# Reshaping a minibinder for a calponin-homology domain

The target comes from a bilaterian protein containing a calponin-homology (CH) domain. Its site spans helices and loops, mixing hydrophobic and charged side chains.

Target sequence: MRAYTLSVLGKCTRDGGVPTDKDILEWANKKLSSNGKSSSIRSFQDRTISSASVVLDLIDTIKQGVVGIQLVKDDNSKEGKMDSAKYAITCGRKIGAGIYALPEDIVEVKPKMVMTVFACLMAQDFKMHSLI

Starting binder, a helical design of 91 residues: QSEEEELREAIKYEMIRFFRPFADEMDEIEDDSHYEIRMIGIVQALLIIEEIEEAMKKAKNEEERKKLREKLQKELQAIIESVKEKAKKKQ

Every structure and binding outcome here comes from computation rather than experiment. All changes are made in the binder.

## 1. K12L and L47V

Q: What do K12L and L47V do to the starting design?

A: They are expected to help greatly, and become the running best. In the binder's first helix, L12 keeps lysine's contacts with target R93 and Y100 but removes a positive charge beside R93, plausibly easing repulsion. Binder E53 gains a salt bridge to R93. In the second helix, the shorter V47 lets go of target L6. Neither change is tested alone.

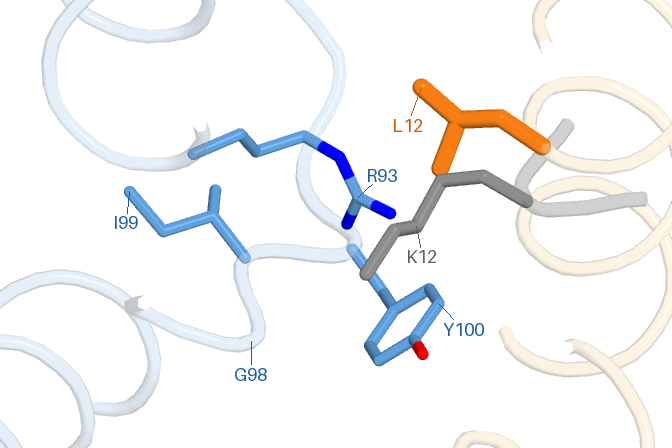
K12L near target R93 and Y100, with the old side chain gray, the new one orange and target residues blue. Throughout, dashed lines are the polar contacts of just the one model drawn; a bond that most other predictions lack is treated as absent in the text.

## 2. I16T, V43L and I79L

Q: How do I16T, V43L and I79L fare?

A: This step is expected to hurt. T16 still meets target Y100 and L102 and adds A101, but its hydroxyl may suit that hydrophobic patch poorly. L43 extends from target L6 to L9, while position 79, in the third helix, makes no lasting contact.

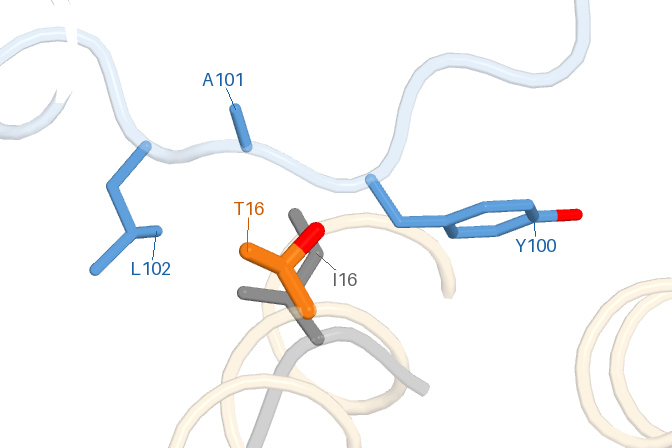
I16T beside target Y100, A101 and L102.

## 3. M15F and D27K

Q: What about M15F with D27K?

A: The pair is expected to hurt badly, and no reliable complex is predicted. Binder M15 had rested against target Y100, and D27 against target K112. A rigid ring may crowd the former site, and lysine may repel K112.

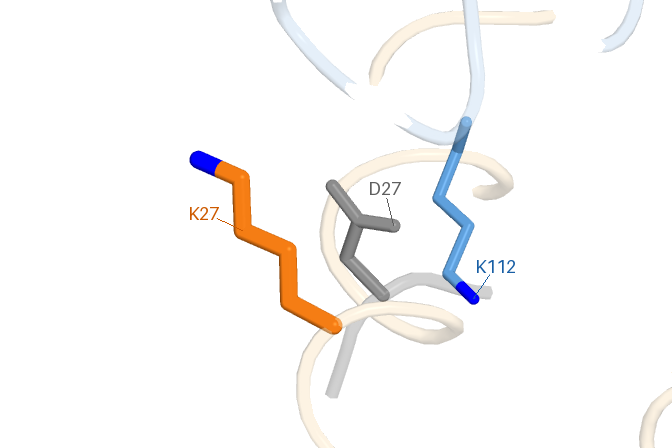
D27K with target K112.

## 4. M15E and R20K

Q: And M15E with R20K?

A: These are also expected to hurt severely, leaving the binder's placement uncertain. Glutamate would bring charge against target Y100. Lysine stays positive, but may not reproduce how R20 lies along target L102 while forming a salt bridge to D105.

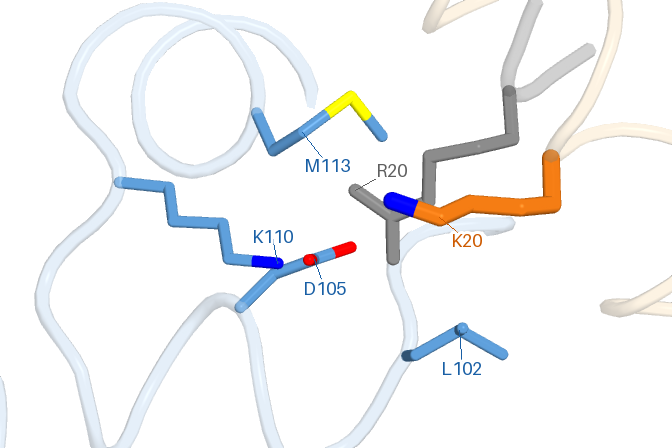
R20K with target L102, D105, K110 and M113.

## 5. L12Q, Y13L and M15I

Q: Where do L12Q, Y13L and M15I lead?

A: Predicted binding is about level, so the running best stays. Q12 hydrogen-bonds to target R93 and the I99 backbone, and I15 keeps target Y100. However, L13 gives up target L102, and binder E53 loses its salt bridge. Gains and losses may cancel.

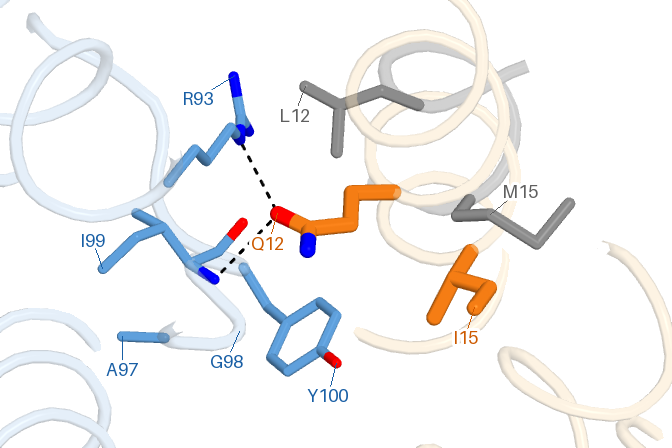
L12Q and M15I near target R93, I99 and Y100.

## 6. I16W and I42H

Q: What follows from I16W and I42H?

A: They are expected to hurt a great deal. W16 reaches beyond target Y100 and L102 to I89 and P103, and H42 settles against target T116. But the binder shifts, and its F19 loses T116. The larger rings may displace contacts that already fit.

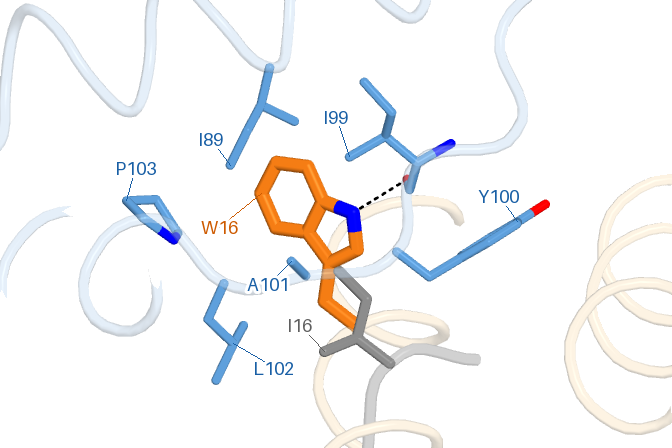
I16W among target I89, Y100, L102 and P103.

## 7. V47I and E53H

Q: How does the design respond to V47I and E53H?

A: The combination is expected to hurt. I47 regains target L6, and H53 preserves the hydrogen bond to target Y100. The salt bridge to target R93 disappears, a plausible cost of removing glutamate's charge.

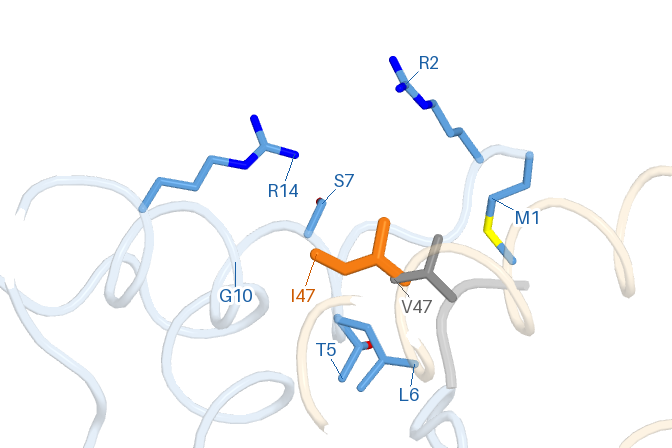
V47I near target M1, T5 and L6.

## 8. I16L, V47I and I49V

Q: What happens with I16L, V47I and I49V?

A: Though conservative, these changes are expected to hurt sharply. Binder I16 and I49 both touched target Y100, so exact shape may matter there. With no trustworthy model of the new complex, the cause stays open.

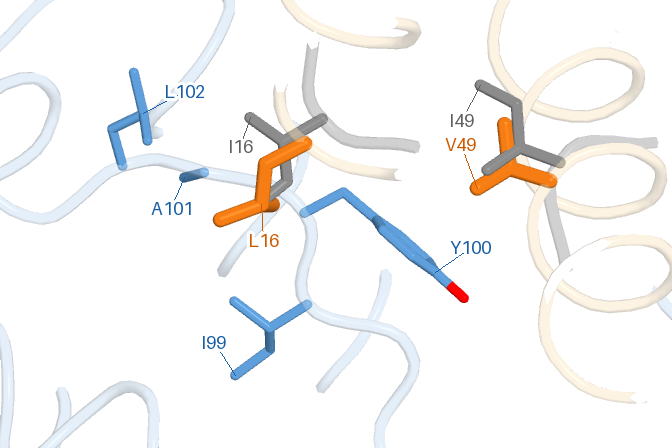
I16L and I49V around target Y100 and L102.

## 9. I42T and V43L

Q: What comes of pairing I42T with V43L?

A: This pair is expected to help, and is carried forward. T42, like the isoleucine before it, only grazes target T116. L43 adds target L9 to its L6 contact, and binder F19 gains target Y100. Fuller hydrophobic packing may contribute, but step 2 shows the same gains, and neither change is isolated.

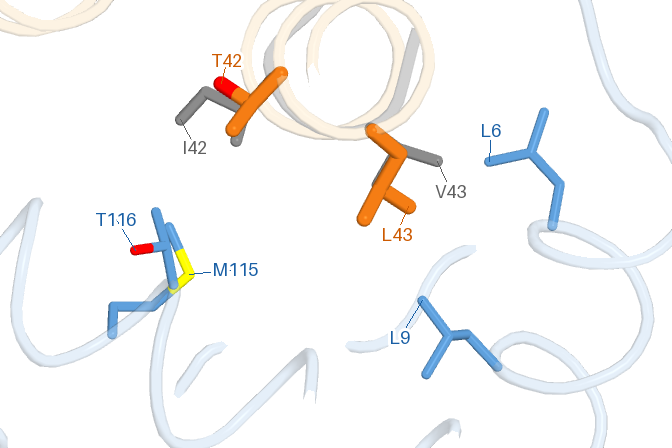
V43L and I42T with target L6, L9, M115 and T116.

## 10. I16T and M26I

Q: How does I16T do alongside M26I?

A: Against the new running best, the step is expected to hurt. T16 holds target L102 but loses Y100, while position 26 has no stable contact either way. Both steps containing I16T fall behind, suggesting that this patch prefers isoleucine.

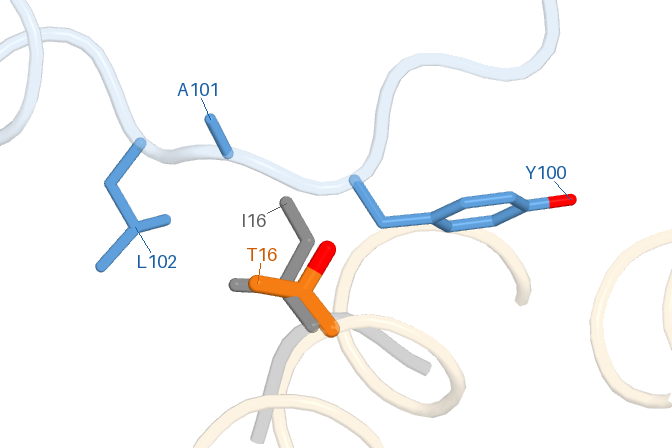
I16T with target Y100, A101 and L102.

## 11. Q44F, V47L and I49M

Q: What do Q44F, V47L and I49M bring?

A: They are expected to hurt considerably, despite new contacts. F44 finds target M1, L47 adds target L6, and M49 gains a backbone hydrogen bond with target Y100. Meanwhile, binder Y35 loses its hydrogen bond to the target's P19 backbone, and binder E36 leaves target V18. Extra bulk along the second helix may loosen its beginning.

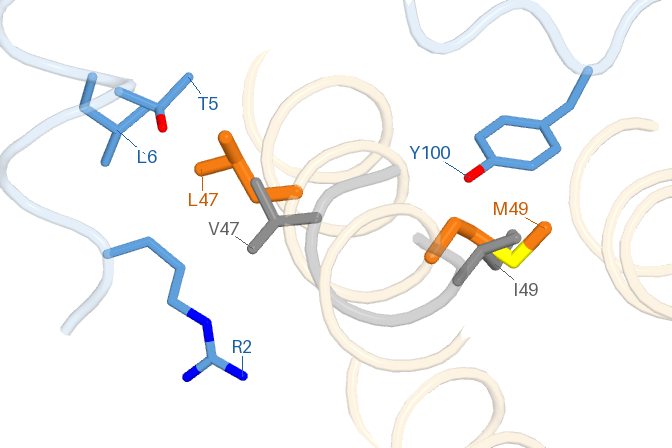
V47L and I49M with target R2, T5, L6 and Y100.

## 12. Q44K and E53H

Q: What if E53H comes with Q44K?

A: That is expected to hurt. Position 44 stays off the interface, while H53 again keeps target Y100 but forfeits the salt bridge to R93, and the binder moves. This repeats the hint that position 53 benefits from negative charge.

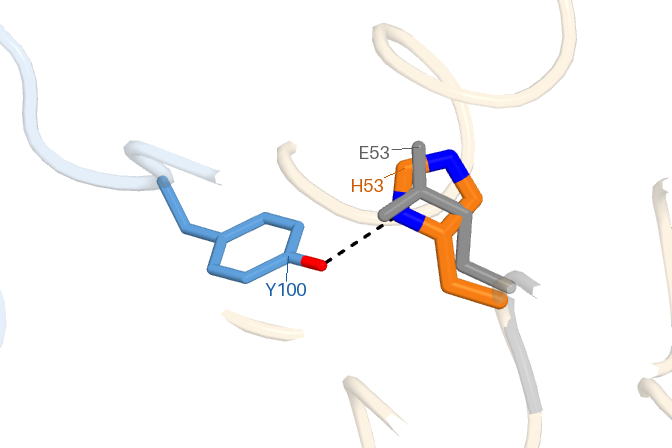
E53H beside target Y100, with the old binder overlaid on the new pose.

## 13. L12Y, R38L and E50A

Q: How do L12Y, R38L and E50A compare with the running best?

A: Together they are expected to hurt heavily. Y12 hydrogen-bonds to the target backbone at A101 and L102, L38 replaces a like charge near target K112 with packing, and A50 loses a faint contact with target Y100. The binder shifts and its F19 leaves target M113 and T116, which may outweigh the gains.

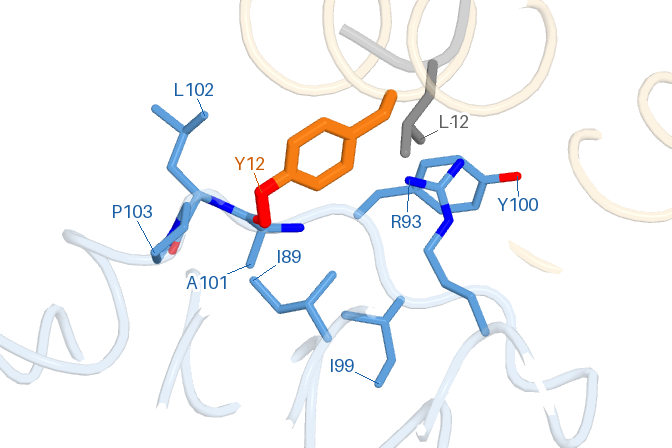
L12Y among target R93, Y100, A101 and L102.

## 14. R20Y and V47R

Q: What is the effect of R20Y and V47R?

A: They are expected to hurt greatly, and the binder finds no dependable position. Tyrosine cannot replace R20's salt bridge to target D105, and R47 would bring positive charge near target R2. Either could be responsible.

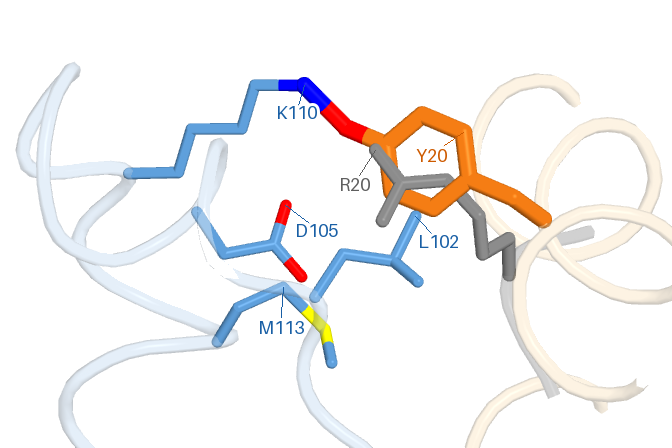
R20Y with target L102, D105, K110 and M113.

## 15. L43Y and E50R

Q: And L43Y with E50R?

A: This step is expected to hurt badly. The binder docks differently, with Y43 against target Y4 instead of L6 and L9, while R50 only brushes target Y100. Tyrosine may be too large for leucine's place.

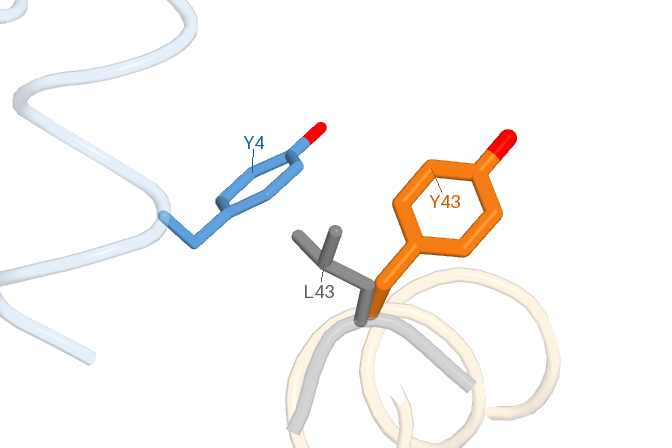
L43Y beside target Y4, with the old binder overlaid on the new pose.

## 16. R8E, K71E and S82E

Q: What do R8E, K71E and S82E do?

A: They are expected to help, and are kept. None of these first- and third-helix positions touches the target consistently, before or after, so contacts do not explain the gain. The binder's more negative overall charge might play a part.

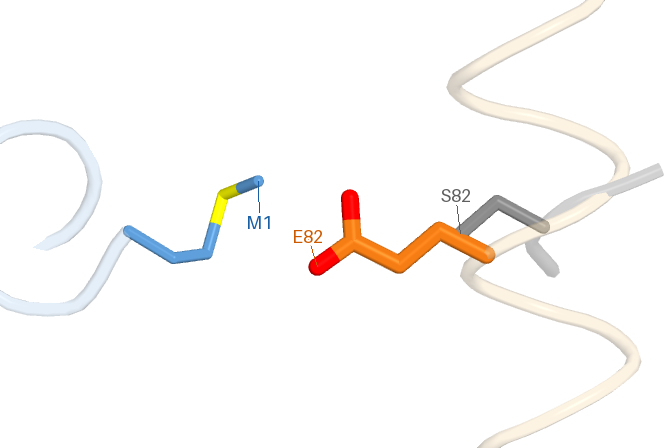
S82E with target M1.

## What this target wants

The overall best design carries R8E, K12L, I42T, V43L, L47V, K71E and S82E. It is predicted to bind far better than the start, with a confidently modelled interface.

Final sequence: QSEEEELEEAILYEMIRFFRPFADEMDEIEDDSHYEIRMIGTLQALVIIEEIEEAMKKAKNEEERKKLREELQKELQAIIEEVKEKAKKKQ

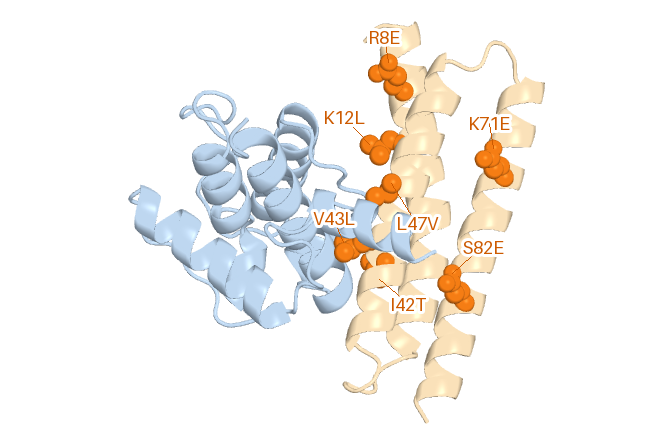
The final complex, with the target pale blue, the binder pale orange and side chains that differ from the start as orange spheres.

Because changes always come in groups, preferences at single positions are inferences. Around target Y100 and L102, the predictions favor moderately sized hydrophobic side chains: binder L12, M15, I16 and I49, with Q12 and I15 tolerated in combination. Binder F19 links that patch to target M113 and T116. The favored charges are binder R20 facing target D105, and binder E53 facing target R93.

Along the second helix, the predictions favor Y35 hydrogen-bonding to target P19 and D21, hydrophobic M39 and I40 against target V18, leucine at 43 against target L9, and small residues at 42 and 47. They disfavor lysine at 12, threonine at 16, histidine at 53, and bulky rings at 12, 15, 16, 42 or 43. Extra contacts tend not to improve predicted binding when they displace existing ones.